# Mutating a minibinder against a Trichinella retrotransposon gag domain-containing protein

The target is a retrotransposon gag domain-containing protein from Trichinella, possibly a single domain of it.

Target sequence: MNKTLSLNKLAIDPTAPDAEKEWKFRLLQFQDFVQLTVEPGIDLLKILRLYLTGSTFEYVQGCKTYDEAIAKPNEVYVKPKYVIFARHEFISRKQRDGESLEEFLHALQRLSKNCEYKNVTAEQYREEMIRDAFINNMSSKEIRTRLLEHSVISL

Starting minibinder: SYLDRYEPFLRLFEEVLAEVRALRAAAGSDSEAARERLRELAEGFQLLYQMFERLAARYGGDPELAERVRRLFEEIQREMQ

The predicted pose of the binder on its target:
């Protein structure tokens, strides 16, 4: 009944609020099709390129394997809005008038708990730091607010 | 069922044909992005047709649906020339 899958282009706006859910759903549809029809030796990366739009494809263009390619959009589309906001609050926190150094340190410790710092490669850490510095140090408060409200920032 | 196995290919080839036609209509602007996308489609749809041929040879199925897939494949080839 619902066995027919459309494998037409996957066009997901990375800034859309539901980009994470849509990516996960469309990837499951693609994987079901592959499992139904694939033979050994088929270059799944070329089939995946049929499925993705040009803009989505740019995120995976440097990938050499299918497994690498399907993992890249997860990093772009599923980063939580809350983490970016939490890191901005943490990085921008200044010592307040009358606040002791001990109180300031405790405030930073509390803020950092929402930032989800994880073990990552040095290159991944560099990319995260570039994003966080870009958001925190841009001069426009209006642009920063809009970026924080819409959750998805890819560099 | 074996008959459902051709339906995904039919739908995907229909969508590929629509994209090729849209890209060629926009090629009055002759953009490099459109040419690059057409090359990607050309590589992928040939491989997808090989998958279809292997499936059809192994399991058989509705000959009417199989012929529709072959006609779509040939039409895509003509549009890409």
């Amino acid at each position: 009944m619902n066995k027919t899958l459309s494998l037409n282009k996957l066009a997901i706006d990375p800034t859309a609020p539901d980009a994470e859910k849509e990516w996960k759903f469309r990837l499951l549809q693609f994987q079901d099709f592959v499992q139904l029809t694939v033979e050994p030796g088929i270059d799944l990366l070329k089939i995946l390129r049929l499925y993705l739009t040009g803009s989505t494809f740019e995120y995976v263009q440097g990938c050499k394997t299918y497994d690498e390619a399907i993992a890249k959009p997860n990093e772009v589309y599923v980063k939580p809005k809350y983490v970016i906001f939490a890191r901005h609050e943490f990085i921008s926190r200044k010592q307040r008038d009358g606040e002791s150094l001990e109180e300031f340190l405790h405030a930073l410790q509390r803020l950092s708990k929402n930032c989800e710092y994880k073990n990552v490669t040095a290159e991944q850490y560099r990319e995260e730091m570039i994003r966080d510095a870009f958001i925190n140090n841009m001069s426009s408060k209006e642009i920063r607010t809009r970026l924080l409200e819409h959750s998805v920032i890819s560099l | 069922s074996y008959l459902d196995r051709y339906e995904p290919f039919l739908r995907l080839f229909e969508e590929v044909l629509a994209e090729v036609r849209a890209l060629r209509a926009a090629a009055g602007s002759d953009s490099e992005a459109a040419r690059e996308r057409l090359r990607e489609l050309a590589e992928g749809f040939q491989l997808l047709y090989q998958m279809f041929e292997r499936l059809a040879a192994r399991y058989g199925g509705d000959p009417e649906l199989a012929e529709r897939v072959r006609r779509l494949f040939e039409e895509i080839q003509r549009e890409m020339q």

All structures and binding effects described here come from computation rather than measurement.

## 1. E19I and R58M

The first variant combines E19I in the binder's helix 1 with R58M in helix 2, and predicted binding is greatly reduced relative to the starting design. Originally, E19 only grazes target N8 and K9, while R58 forms a salt bridge with target E39. Methionine cannot supply that charge pairing, a plausible cost, but the variant has no reliable bound model and either mutation could be responsible. The starting design remains the current lead.

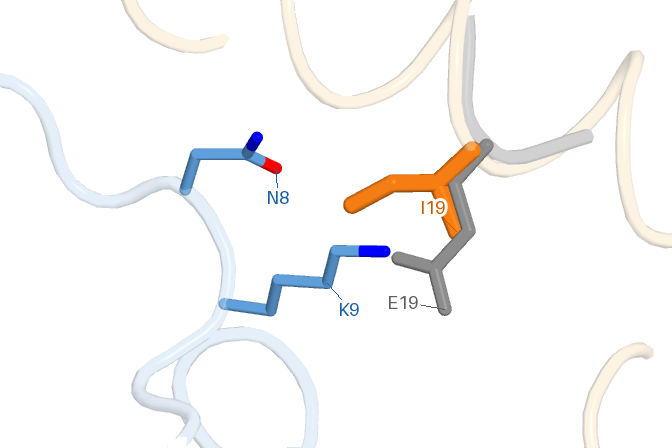
E19I near target N8 and K9, with the variant overlaid on the earlier pose, the old side chain gray, the new one orange and target residues blue. Dashes in these pictures mark polar contacts in a single prediction; only those that persist from model to model count as bonds in the text.

## 2. E40S and L48D

With E40S and L48D, both in helix 2, predicted binding is sharply reduced. In the current lead, E40 lies against target F57, and L48 against target F33 and L50. The variant cannot be placed with confidence, but aspartate at 48 is the likelier culprit, since burying a charge among nonpolar side chains is costly. Neither mutation is kept.

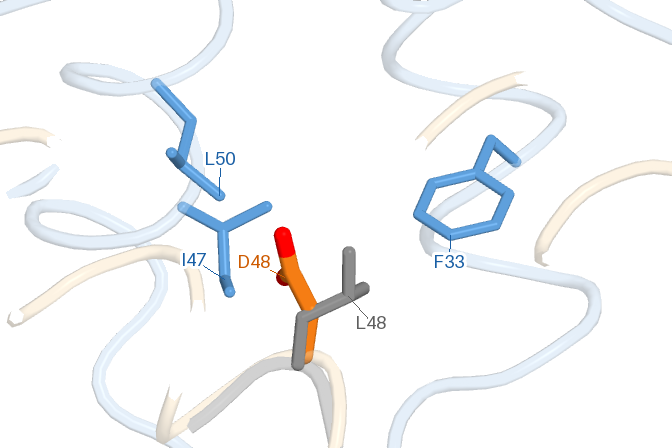
L48D overlaid on the earlier pose, beside target F33, I47 and L50.

## 3. E15Q and E40A

Pairing E15Q in helix 1 with E40A in helix 2 greatly improves predicted binding. E15 hydrogen-bonds to target S6 and touches N8; Q15 instead rests against N8 and K9 and hydrogen-bonds to the K9 backbone. Glutamine can donate as well as accept hydrogen bonds, which may suit this target loop. A40 retains the contact with target F57 and adds R49, perhaps because a small side chain lets the helix settle closer.

Binder E19 and R37 also gain contacts with target T53, while binder L41 loses target L50 and binder M51 loses target I42. The credit cannot be divided between the mutations, and both enter the current lead.

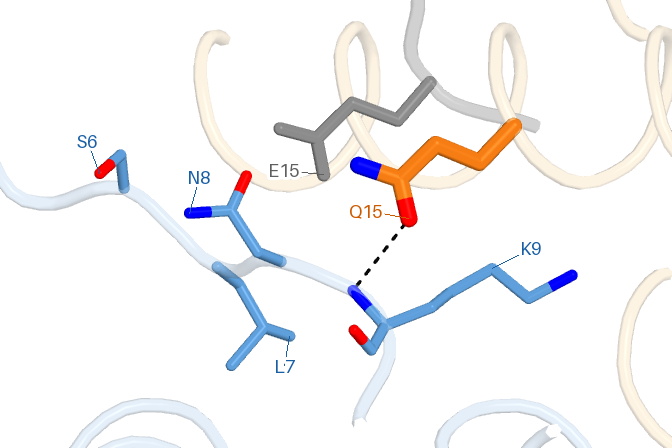
E15Q beside target S6, L7, N8 and K9.

## 4. E43L and M51I

The helix 2 mutations E43L and M51I leave predicted binding far weaker. In the current lead, E43 lies against target K46, and M51 reaches target F33, T37, V38 and I47. No dependable pose emerges for the variant. Shorter, branched isoleucine may fit that surface less well than flexible methionine, and leucine removes a negative charge beside a lysine. Both mutations are dropped.

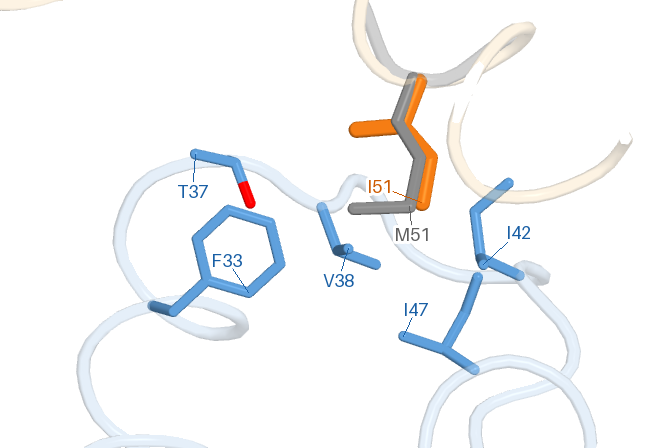
M51I overlaid on the earlier pose, among target F33, T37, V38, I42 and I47.

## 5. R11Y, V16A and R37K

This variant carries R11Y and V16A in helix 1 and R37K in helix 2; predicted binding is greatly reduced. Beforehand, R11 only skirts the target's N-terminal segment and V16 touches target L50. Binder R37, despite the like charge of nearby target K9, hydrogen-bonds to the backbone of target R49, L50 and L52 and lies against T53 and F57.

Lysine preserves the charge but lacks arginine's broad, flat array of hydrogen-bond donors. That could explain the result, although the variant's pose is uncertain and the other mutations may contribute. The current lead stands.

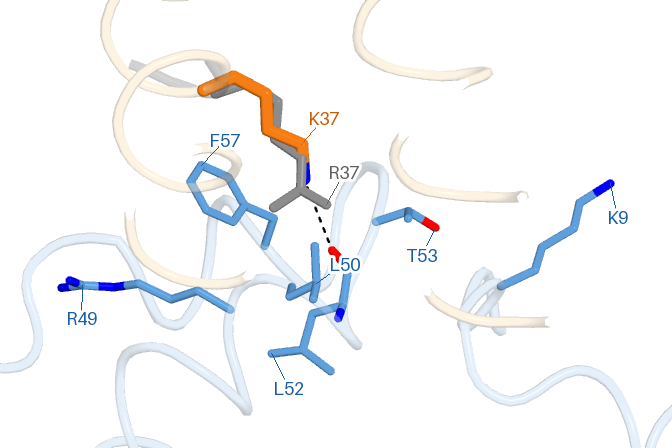
R37K with target K9, R49, L50, L52, T53 and F57.

## 6. E7R, L47A, Q50L and L55Y

Predicted binding is improved when E7R in helix 1 joins L47A, Q50L and L55Y in helix 2. Binder positions 50 and 55 previously make no lasting contact; now the leucine meets target I42 and the tyrosine meets target L36. Shrinking binder L47 to alanine gives up target D43 and K46 but retains I47. Position 7 goes from brushing target L5 to having no stable partner.

Elsewhere, binder Q15 gains a hydrogen bond to the target L7 backbone, binder E19 loses its bond to target T53, and several nonpolar contacts shift. Wider coverage of the target's hydrophobic surface is a reasonable explanation, though no mutation is tested alone. All four pass into the current lead.

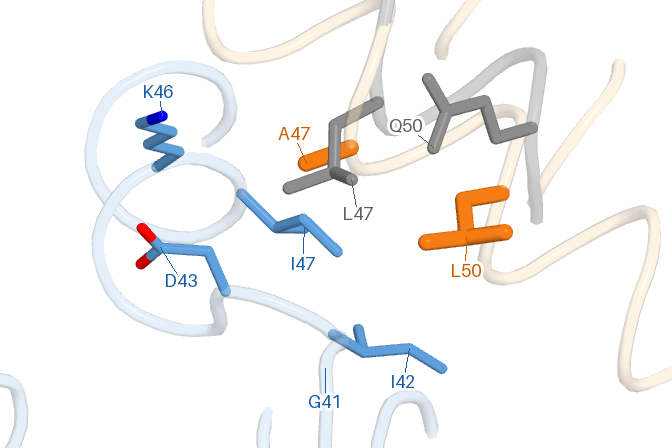
L47A and Q50L beside target G41, I42, D43, K46 and I47.

## 7. E19D and E36Q

Introducing E19D in helix 1 and E36Q in helix 2 reduces predicted binding. Aspartate keeps the salt bridge that E19 makes with target K9, and position 36 remains at the margin of target F57 and Q61. Binder P8 and L48 even gain contacts, so the contacts do not explain the decline. The variant is set aside.

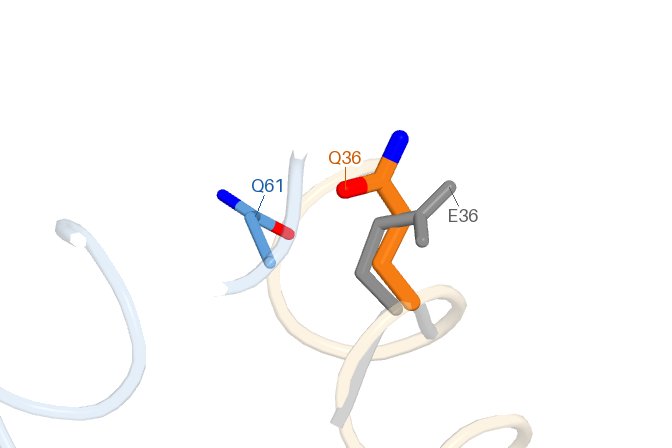
E36Q near target Q61.

## 8. P8M and R37Y

P8M in helix 1 and R37Y in helix 2 together bring a large reduction in predicted binding. Methionine touches target F33, as proline does. Tyrosine retains target F57 but loses arginine's contact with T53 and its hydrogen bonds to the backbone of target R49, L50 and L52. New contacts from binder L48, R54 and Y55 evidently do not compensate. The lost bonds are the most visible explanation, and the current lead is retained.

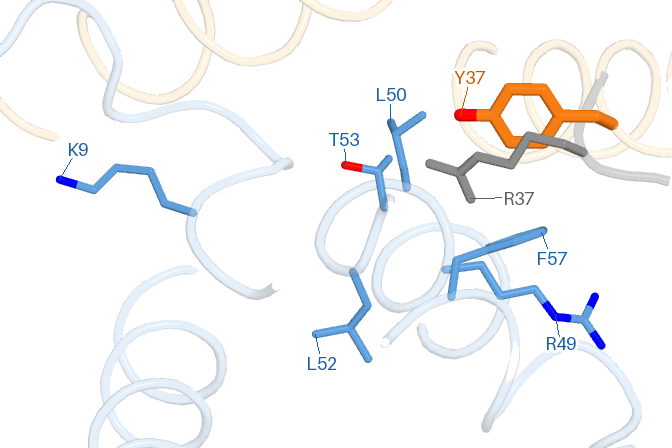
R37Y with target K9, R49, L50, L52, T53 and F57.

## 9. R5N, Q15K, E43W and F45Y

Helix 1 receives R5N and Q15K, helix 2 receives E43W and F45Y, and predicted binding is greatly reduced. In the current lead, R5 touches target L36, Q15 bonds to the backbone of target L7 and K9, E43 meets target K46, and F45 scarcely reaches target L50. Lysine at 15 would bring positive charge toward target K9, and tryptophan might crowd K46. Without a trustworthy pose these remain conjectures, and none of the mutations is adopted.

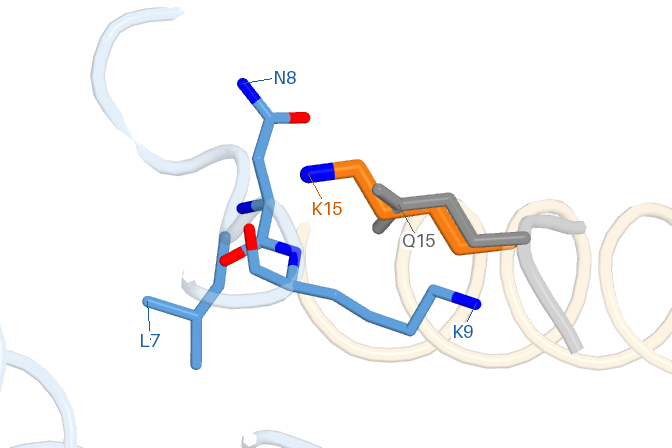
Q15K overlaid on the earlier pose, beside target L7, N8 and K9.

## 10. R11D, V16S and G28P

Combining R11D and V16S in helix 1 with G28P in the binder's loop improves predicted binding. R11 touches target S6 and hydrogen-bonds to N8, whereas D11 bonds to the backbone of target L7. Serine at 16 trades valine's contact with target L50 for a hydrogen bond to target K9. Position 28 stays clear of the target, so any benefit from proline is probably indirect, perhaps through a stiffer loop.

Binder R7, P8 and L12 gain contacts with target L5, L7 and L50, respectively, while binder Q15 loses its bond to target L7 and binder L41 loses target L50. Short polar side chains appear to suit this edge of the site, though their separate effects are unknown. This variant becomes the current lead.

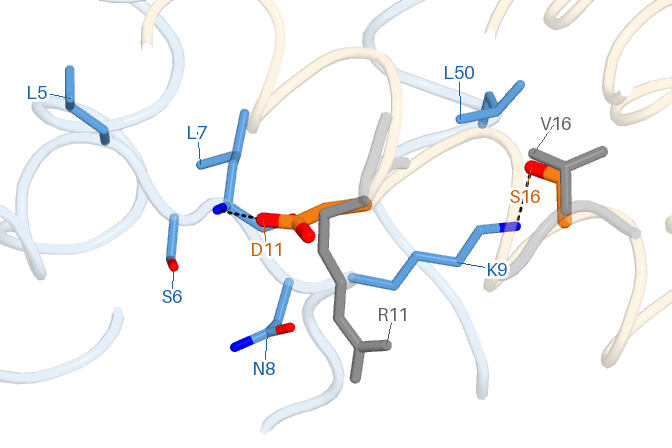
R11D and V16S with target L5, S6, L7, N8, K9 and L50.

## 11. E36L, R37Q, L41F and F45A

With E36L, R37Q, L41F and F45A, all in helix 2, predicted binding is reduced. Leucine removes the salt bridge that E36 now makes with target R49. Glutamine at 37 keeps target F57 but none of arginine's hydrogen bonds, while positions 41 and 45 remain peripheral. Binder S16 also loses its bond to target K9. The missing polar interactions probably contribute, and the variant is not pursued.

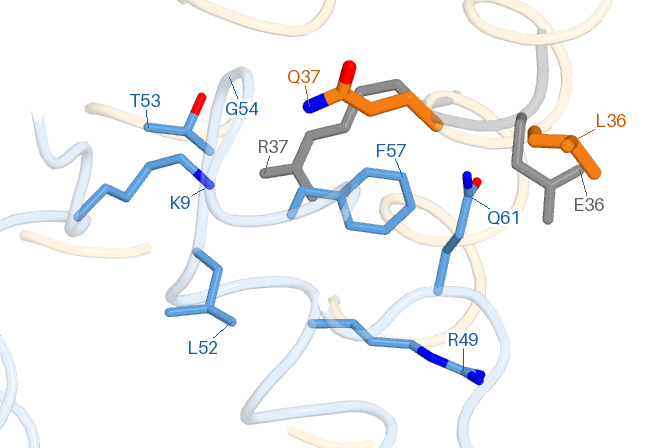
R37Q and E36L with target K9, R49, L52, T53, F57 and Q61.

## 12. D4E and S31D

D4E in helix 1 and S31D in the loop leave predicted binding essentially unchanged. D4 rests on target L5, while the longer glutamate only brushes T4 and L5. Position 31 has no persistent target contact in either form. Both sites seem tolerant of these mutations, and the current lead stays in place.

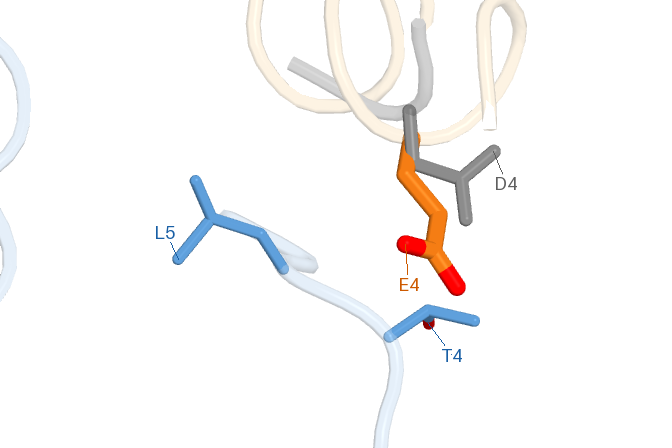
D4E near target T4 and L5.

## 13. L12F, E36I and A40S

Predicted binding is reduced by L12F in helix 1 together with E36I and A40S in helix 2. Phenylalanine keeps leucine's contacts with target L7 and F33 but exchanges L50 for Y51. I36 lies against target F57 instead of pairing with R49, and S40 touches F57 as alanine does. Binder D4, R7 and P8 lose contacts with target L5 or L7, suggesting that the larger ring displaces the start of helix 1. These mutations are discarded.

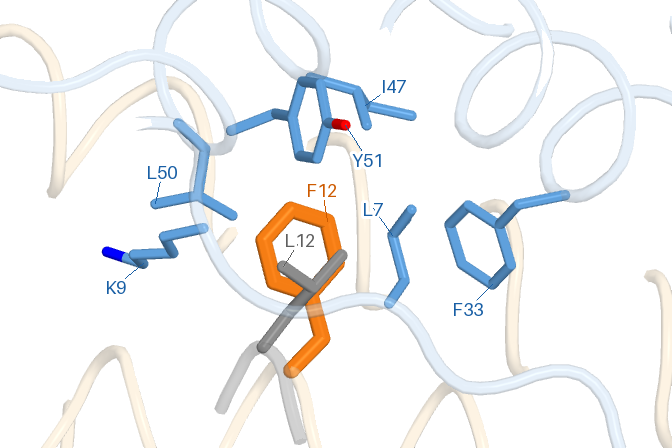
L12F among target L7, K9, F33, I47, L50 and Y51.

## 14. S29P and E36T

The variant with S29P in the loop and E36T in helix 2 shows about the same predicted binding. Position 29 remains away from the target. Threonine replaces the salt bridge to target R49 with a contact on target F57. The bridge therefore seems dispensable, and its loss alone is unlikely to account for variants 11 and 13. The current lead is kept.

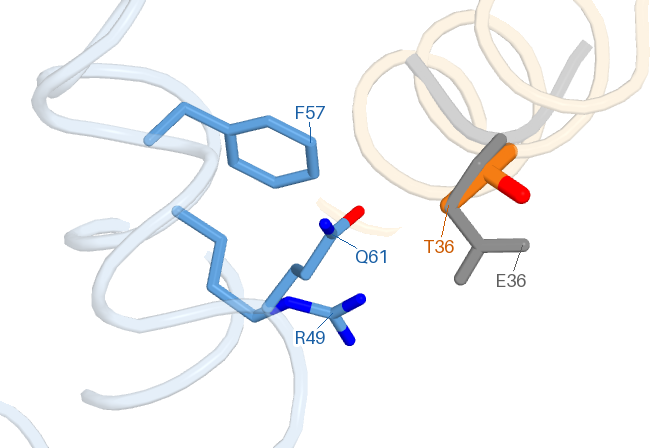
E36T with target R49, F57 and Q61.

## 15. R5H and F9R

R5H and F9R, both in helix 1, reduce predicted binding severely. R5 has no lasting target contact in the current lead, whereas F9 lies against target F33. Replacing that aromatic ring with a charged side chain probably disrupts the hydrophobic interface, though no convincing pose is available to confirm it. Neither mutation is carried forward.

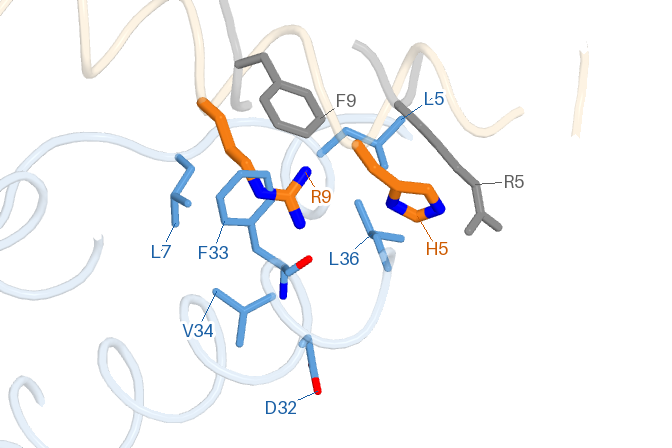
F9R and R5H overlaid on the earlier pose, near target L5, L7, D32, F33, V34 and L36.

## 16. R37E, A40Q, L41V and L48I

When helix 2 carries R37E, A40Q, L41V and L48I, predicted binding is greatly reduced. Positions 37 and 40 both lose their hold on the target; unlike arginine, glutamate cannot donate hydrogen bonds to backbone carbonyls. V41 gains firmer contact with target L50, but I48 keeps only target I47, losing F33. Binder D4, R7 and D11 also detach, suggesting a broader shift in the pose. The current lead is unchanged.

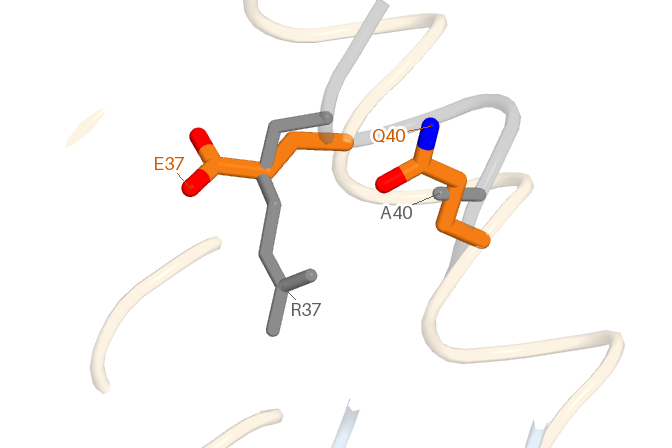
R37E and A40Q, with the earlier binder overlaid on the new pose and no target residue close enough to be drawn.

## The final design

Variant 10 is the best overall, with a confidently modelled interface and predicted binding greatly improved over the start. It carries E7R, R11D, E15Q, V16S, G28P, E40A, L47A, Q50L and L55Y.

Final sequence: SYLDRYRPFLDLFEQSLAEVRALRAAAPSDSEAARERLRALAEGFQALYLMFERYAARYGGDPELAERVRRLFEEIQREMQ

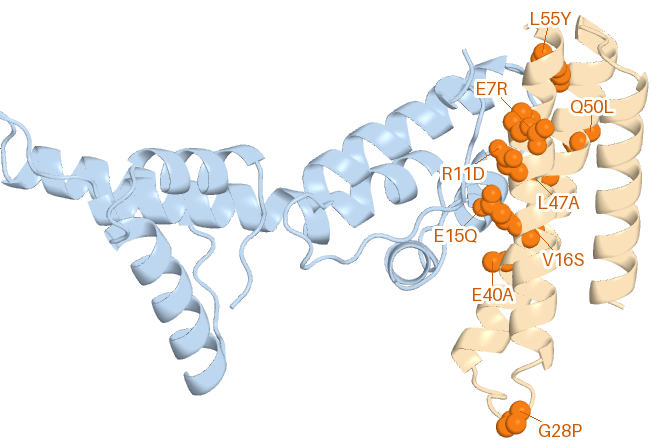
The final complex, with the target pale blue, the binder pale orange and side chains that differ from the start shown as orange spheres.

## What the predictions favor

Because mutations always come in groups, these preferences are inferences. The predictions favor a nonpolar center, with binder F9, L12, L48 and M51 covering target F33 and the neighboring L7, I47 and L50. Binder L50 and Y55 extend this surface to target I42 and L36, and alanine suits binder positions 40 and 47.

Around that center, arginine is favored at binder position 37, where it bonds to the backbone of target R49, L50 and L52; every variant replacing it has reduced predicted binding. Binder D11, Q15, S16 and E19 provide neutral polar or acidic partners for the target's L7–K9 loop, while binder R54 and R58 pair with target E39.

Binder positions 4, 29, 31 and 36 tolerate some change. The predictions argue against charge at binder positions 9 and 48 and, more tentatively, against a larger ring at 12, lysine at 15, branching at 51 and bulky nonpolar side chains at 43.